User: The target, a thiamine-binding protein domain-containing protein from Campylobacterales, is: MSLSVLVEFAMFPTSPDGRDGAGVSGGVSKIIDMIDKSGVPYKLTPMGTVFECGSMKDALGVIEKAYECLDDCERVYSSLKFDIRKDKSNRLTSKIASVEKTLGREVKH
The starting antibody Fv is: VH: EVQLVESGGGLVQPGGSLRLSCAASGFTYKNGYTHWVRQAPGKGLEWVGWIKLGSGSTDYADSVKGRFTISADTSKNTAYLQMNSLRAEDTAVYYCARTQNLKWYWGQGTLVTVSS VL: DIQMTQSPSSLSASVGDRVTITCRASQDLLLELAWYQQKPGKAPKLLIYSVYFLKSGVPSRFSGSGSGTDFTLTISSLQPEDFATYYCQQDKTDPLTFGQGTKVEIK

Predicted starting complex, target first:
Amino acid sequence: MSLSVLVEFAMFPTSPDGRDGAGVSGGVSKIIDMIDKSGVPYKLTPMGTVFECGSMKDALGVIEKAYECLDDCERVYSSLKFDIRKDKSNRLTSKIASVEKTLGREVKH
Amino acid sequence: EVQLVESGGGLVQPGGSLRLSCAASGFTYKNGYTHWVRQAPGKGLEWVGWIKLGSGSTDYADSVKGRFTISADTSKNTAYLQMNSLRAEDTAVYYCARTQNLKWYWGQGTLVTVSS
Amino acid sequence: DIQMTQSPSSLSASVGDRVTITCRASQDLLLELAWYQQKPGKAPKLLIYSVYFLKSGVPSRFSGSGSGTDFTLTISSLQPEDFATYYCQQDKTDPLTFGQGTKVEIK
């Protein structure tokens, strides 16, 4: 039986006094590079990243690796949402496609 | 159940050319990287290069840069390794490999022998 | 480039022994490390990904540990089918690099 673990998350360093925002984009870029190379299906959004794994172990592994990309940061803020379904797959695209099929037209995404 | 199957290995003379194929199945051929890794007889594993399947971007090990070219045909779920100006030290079993969901998957390998 | 150094290069052991193989990287790998088993004439078989995640179907006697630059593969009770060569691999950055291998032989 397969599992679909859809995760929407944002993770970024917060700057203490004297640090600039250049470190923020560098750290976020490392996270995206890690996910891209991992072969985990993902999409970037303006507010974060959505990815899909076949198990909770793998999903949490992605989150742990994301934090490792920021391990040199004094403070890190993150938000995570999980949508977990049994016997589903490929929900990164199928959730949008299902809305479009119901509406009978494309929507921005 | 990602499966990778290499083909196209054989005997070739120094300075010759050979093209290897890596046919893939059991995944969506939209994202990710296909890597070529080789192993000389009795030796360890050496990374050759990769192609990013959507964009077609590539990168190569210094030992093969300028001589080898990686390409892909997304409609056939197949990556290729074009090997030119082959040398004796290119003799190896060539594997294709890729990550999916954090895990590495490997084909069975195909032997390339470069000898007079 | 990240250099990967395995030790030992080879070892002899008996069935039932606890076997420990180490891998040292020249840089922090940020959990981007895998362990493989390879038997003669066969492709490498993934055992452990992301330092300590056991791949489905791999026996629980295999475990991985470590962080930063120092990593360990442990076989808690060696079995006859475990006589093979073992490799660590980093996939943090290009070029992807492997340890030189550790051959585990029957004593």
Where do they meet?

Model: Numbering each chain sequentially, VH sits over a helix end and loop at target D36 to G39, and reaches D58 on another helix. VL follows that second, highly charged helix from K57 to E68. Every structure and outcome here is a computed prediction, with nothing measured at the bench.

User: What does VH Y33N do?

Model: It ranks worse than the start, which remains the incumbent. In CDR-H1, Y33 hydrogen-bonds to target D36 and rests against D36 and K37. Asparagine bonds to their backbone but gives up the ring's packing, a loss that new contacts from VH Y29 and W50 apparently cannot repay.

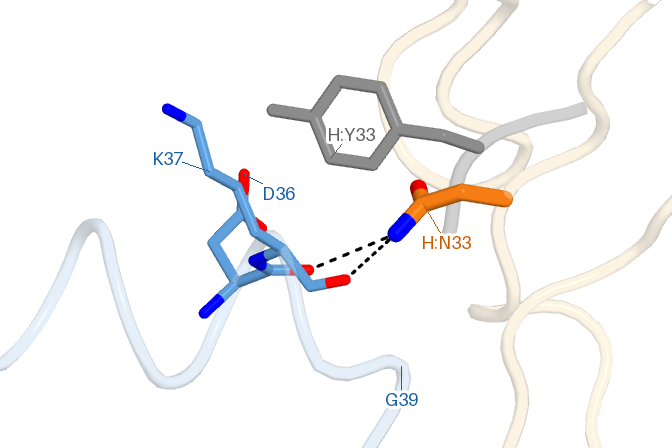
VH Y33N is shown with the old side chain gray, the new one orange, and target D36, K37 and G39 blue. Dashes in these pictures mark polar contacts in a single prediction; the description keeps to bonds found in a majority of the models.

User: And VL L31Y/Y49T?

Model: Computed binding goes down sharply. In CDR-L1, L31 lies against target E64, K65 and E68, while framework Y49 hydrogen-bonds to target D58. The variant cannot be placed reliably, and this trial cannot divide the blame between the swaps.

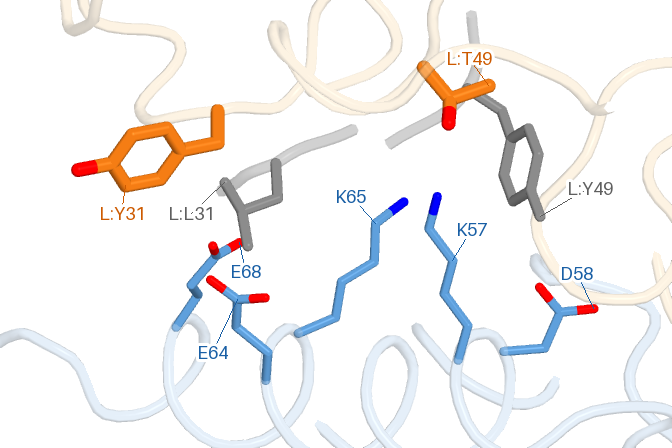
VL L31Y/Y49T appears with target K57, D58, E64, K65 and E68.

User: How does VH L102P fare?

Model: It is far inferior by the score. This CDR-H3 leucine nestles among target V40, D58, V62 and K65, and its backbone bonds to that of target S38. Proline lacks both leucine's reach and a backbone NH. Either could matter, but no dependable pose emerges to check.

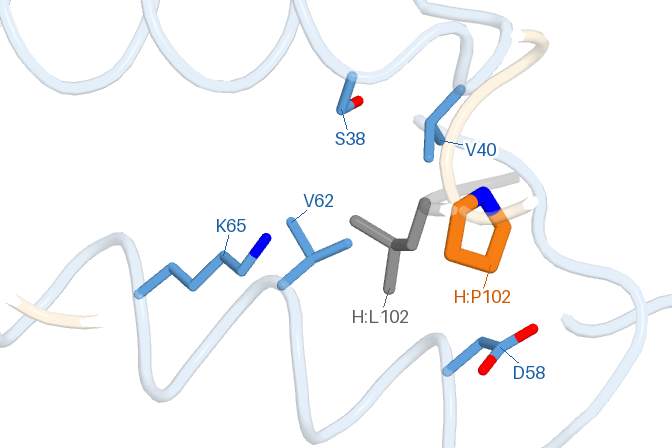
VH L102P is overlaid on the earlier pose beside target S38, V40, D58, V62 and K65.

User: What about VL L30K?

Model: It is predicted to improve binding and becomes the incumbent. Leucine touches only target E68. Lysine keeps that contact and extends to a salt bridge with target D71, so a long, positive side chain probably suits this acidic patch. VH Y29 also settles against target G39, V40 and P41.

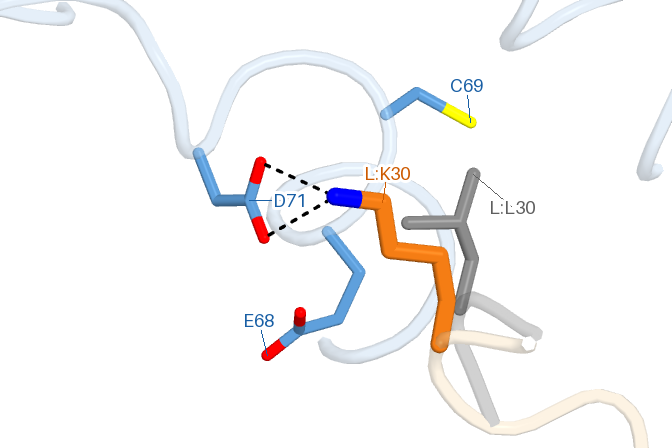
VL L30K is drawn with target E68, C69 and D71.

User: What comes of VH N101D/VL F53L?

Model: Computed binding goes up, and both swaps carry forward. VH D101 retains the backbone bond to target G39, while VL L53 still touches target K57 but leaves G61. Elsewhere, VH Y29 gains packing with target D36 as VH Y33 lets go of it, VL Y52 gains packing with target E64, and VH L102 loses target V40. These shifts offer no clear explanation, and neither swap earns the credit alone.

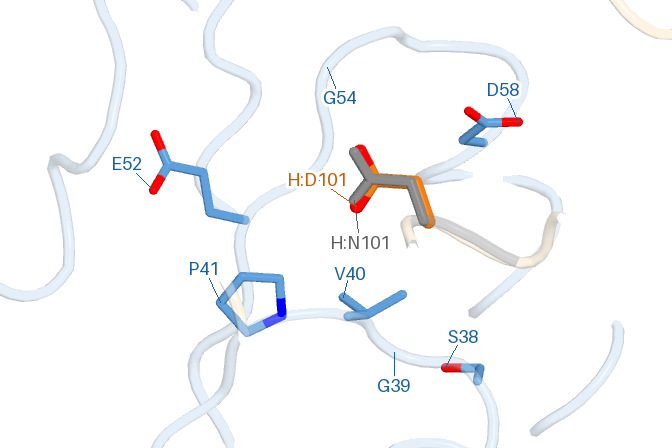
VH N101D appears with target S38, G39, V40, P41, E52, G54 and D58.

User: And VH Y29E?

Model: It ranks about level, so the incumbent stays. In CDR-H1, Y29 hydrogen-bonds to target D36 and spreads over G39 to Y42. Glutamate keeps only G39 and P41, but VH Y33 recovers its hold on D36, which may compensate.

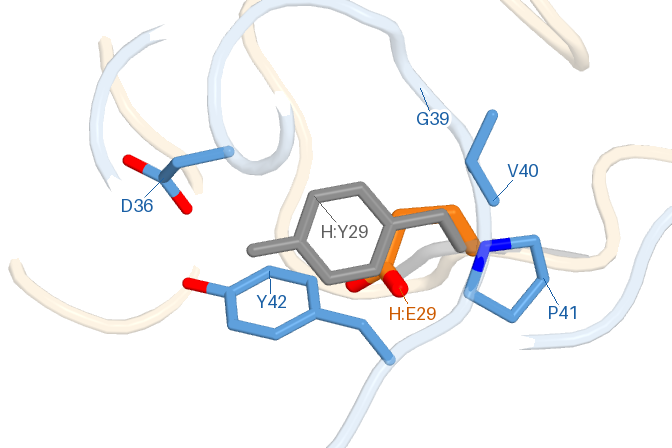
VH Y29E is shown beside target D36, G39, V40, P41 and Y42.

User: What happens with VL Y49F?

Model: The swap is predicted to impair binding. Phenylalanine keeps the ring but lacks the hydroxyl that bonds to target D58, leaving only a glancing contact. That framework hydrogen bond therefore seems to contribute.

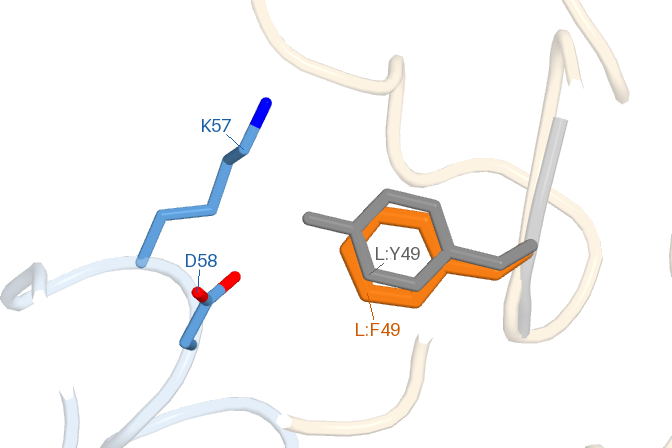
VL Y49F is drawn with target K57 and D58.

User: How about VH Y29F/K52L?

Model: The pair ranks worse. F29 has no lasting contact where tyrosine covers the target loop, and L52 in CDR-H2 forfeits lysine's salt bridge to target D36. VH N31 and G32 pick up bonds to the target backbone, while VH T99 loses one. Removing both polar groups from D36 may be the cost, though the swaps are not separated here.

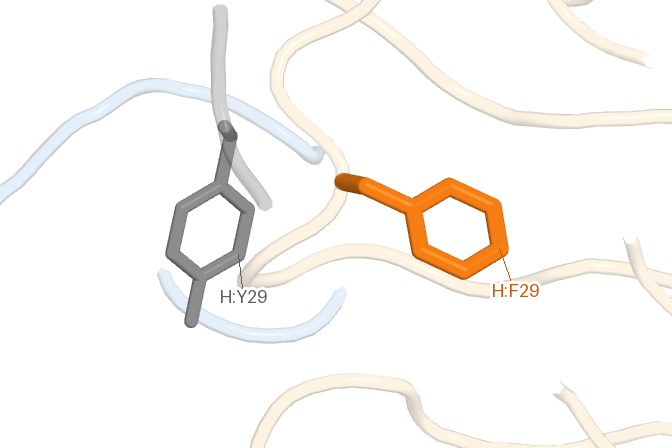
VH Y29F is shown with the old binder overlaid on the new pose.

User: And VH Q100T/D101V?

Model: This trial is far inferior by the score. VH position 100 only skims the target before and after. V101 keeps the backbone bond to target G39 and adds packing with C53 and D58, while VH Y29 loses target D36 and Y42. The contacts hardly explain so large a drop; adjacent beta-branched residues might strain CDR-H3.

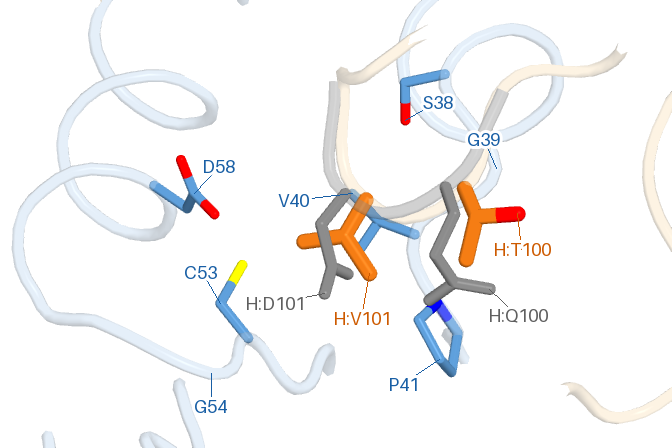
VH Q100T/D101V appears with target S38, G39, V40, P41, C53, G54 and D58.

User: What does VH L102K do?

Model: Computed binding goes down steeply. The incumbent's leucine sits among target D58, G61, V62 and K65, whereas the lysine variant has no trustworthy placement. Taken with proline, this suggests the spot needs a nonpolar side chain of leucine's shape, despite the acid nearby.

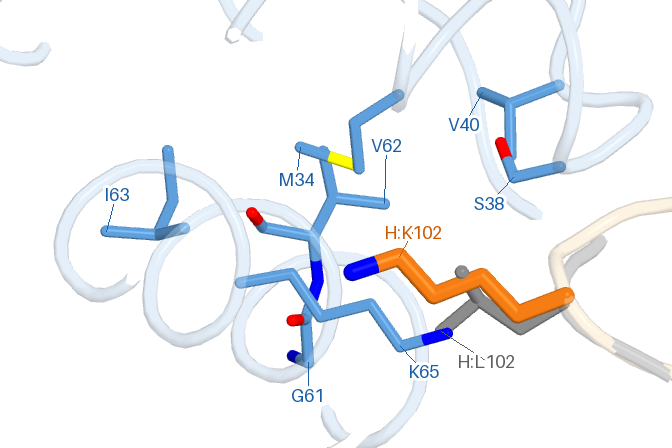
VH L102K is overlaid on the earlier pose with target M34, S38, V40, G61, V62, I63 and K65.

User: How does VH K52N fare?

Model: Predicted binding is essentially unchanged, and K52 stays. The salt bridge to target D36 disappears, with asparagine only grazing that residue. On its own, this bridge looks dispensable.

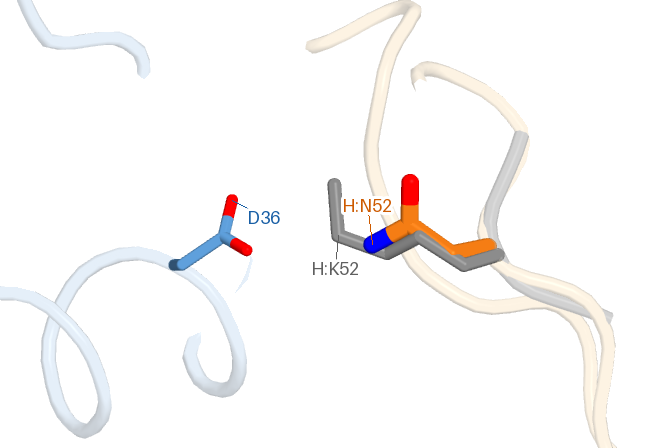
VH K52N is drawn beside target D36.

User: What about VH Y29K?

Model: It ranks worse than the incumbent. Lysine forms a salt bridge with target D36, bonds to its backbone and still touches G39 and Y42, but loses tyrosine's packing with D36, V40 and P41. Since glutamate is tolerated here, charge pairing seems a poor guide. Contact with P41, which tyrosine and glutamate share, may count for more.

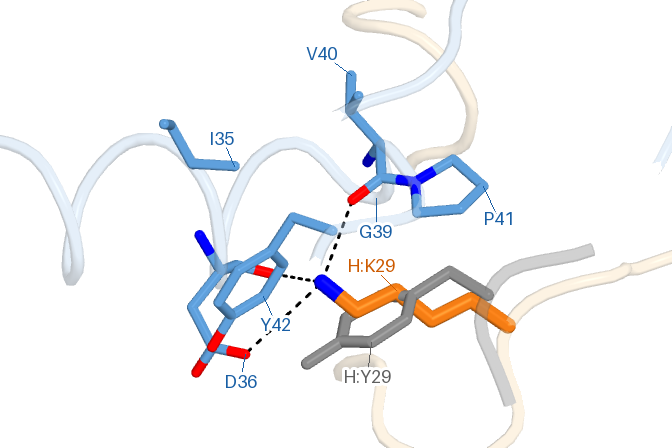
VH Y29K appears with target I35, D36, G39, V40, P41 and Y42.

User: And VL L31N?

Model: It is predicted to impair binding. Leucine spans target E64, K65 and E68, while asparagine reaches only E68. These charged side chains have nonpolar stems, which leucine probably covers better.

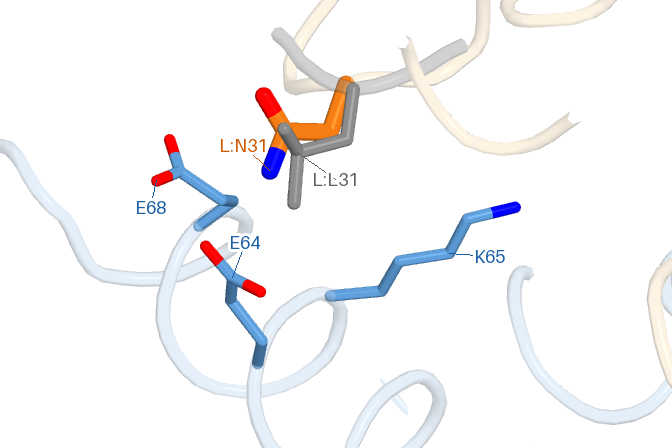
VL L31N is shown with target E64, K65 and E68.

User: What happens with VL Y52K?

Model: It roughly ties by the score and is not kept. In CDR-L2, tyrosine hydrogen-bonds to target E64 and leans against it. Lysine substitutes a salt bridge, apparently an even trade.

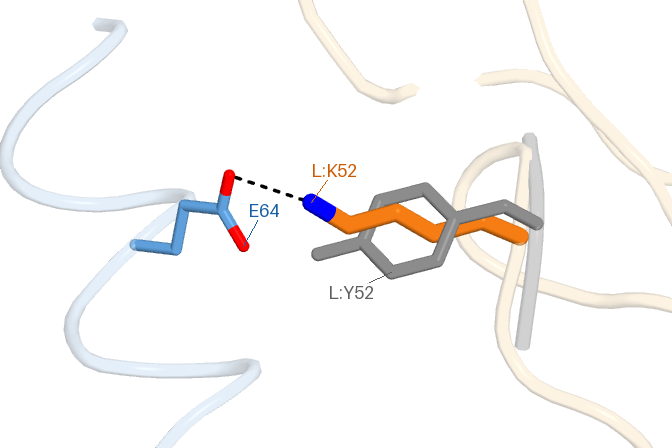
VL Y52K is drawn beside target E64.

User: How about VL E32M?

Model: Computed binding holds about steady, leaving the incumbent in place. Methionine loses the salt bridge to target K65 but still lies against it and also reaches target M34, so added packing may offset the lost charge pair. VH Y33 also takes over target D36 from VH Y29.

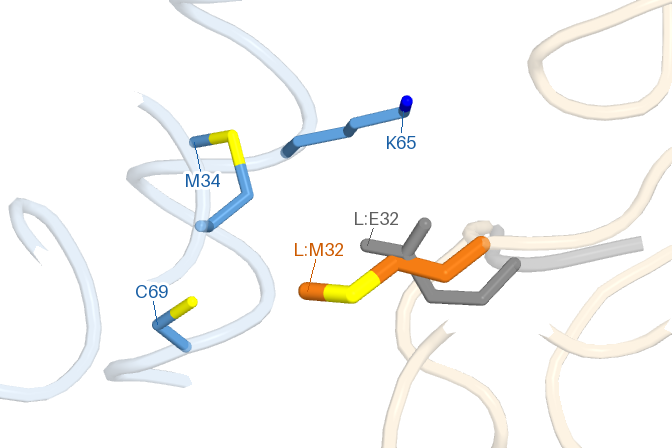
VL E32M appears with target M34, K65 and C69.

User: Which design is best overall?

Model: The one carrying VH N101D and VL L30K/F53L ranks far better than the start, with a confidently predicted interface. Its sequence is: VH: EVQLVESGGGLVQPGGSLRLSCAASGFTYKNGYTHWVRQAPGKGLEWVGWIKLGSGSTDYADSVKGRFTISADTSKNTAYLQMNSLRAEDTAVYYCARTQDLKWYWGQGTLVTVSS VL: DIQMTQSPSSLSASVGDRVTITCRASQDLKLELAWYQQKPGKAPKLLIYSVYLLKSGVPSRFSGSGSGTDFTLTISSLQPEDFATYYCQQDKTDPLTFGQGTKVEIK

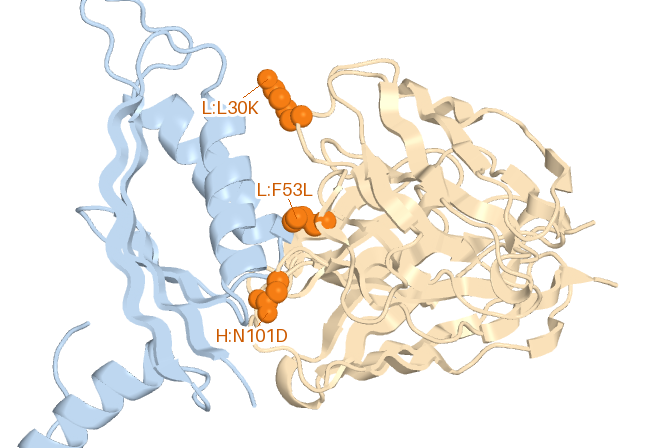
The whole final complex shows the target in pale blue, the binder in pale orange, and side chains changed from the start as orange spheres.

User: What does this target want from a binder?

Model: The predictions favor a CDR-H3 that hydrogen-bonds to the target backbone from K37 to G39, with VH L102 tucked against the helix around target V62. Along that helix, they favor the hydroxyl of VL Y49 at target D58, nonpolar VL L31 across target E64, K65 and E68, and positive VL K30 reaching target D71. VH Y33 is preferred to asparagine beside target K37, and VH Y29 covers the loop around target P41, though glutamate does about as well. VH D101 and VL L53 are supported only as a pair.

VH K52N, VL Y52K and VL E32M are each tolerated, so a salt bridge gained or lost says little by itself. The predictions disfavor lysine at VH 29, asparagine at VL 31, phenylalanine at VL 49 and the pair VH Y29F/K52L. They weigh most heavily against VL L31Y/Y49T, VH Q100T/D101V, and proline or lysine in place of VH L102.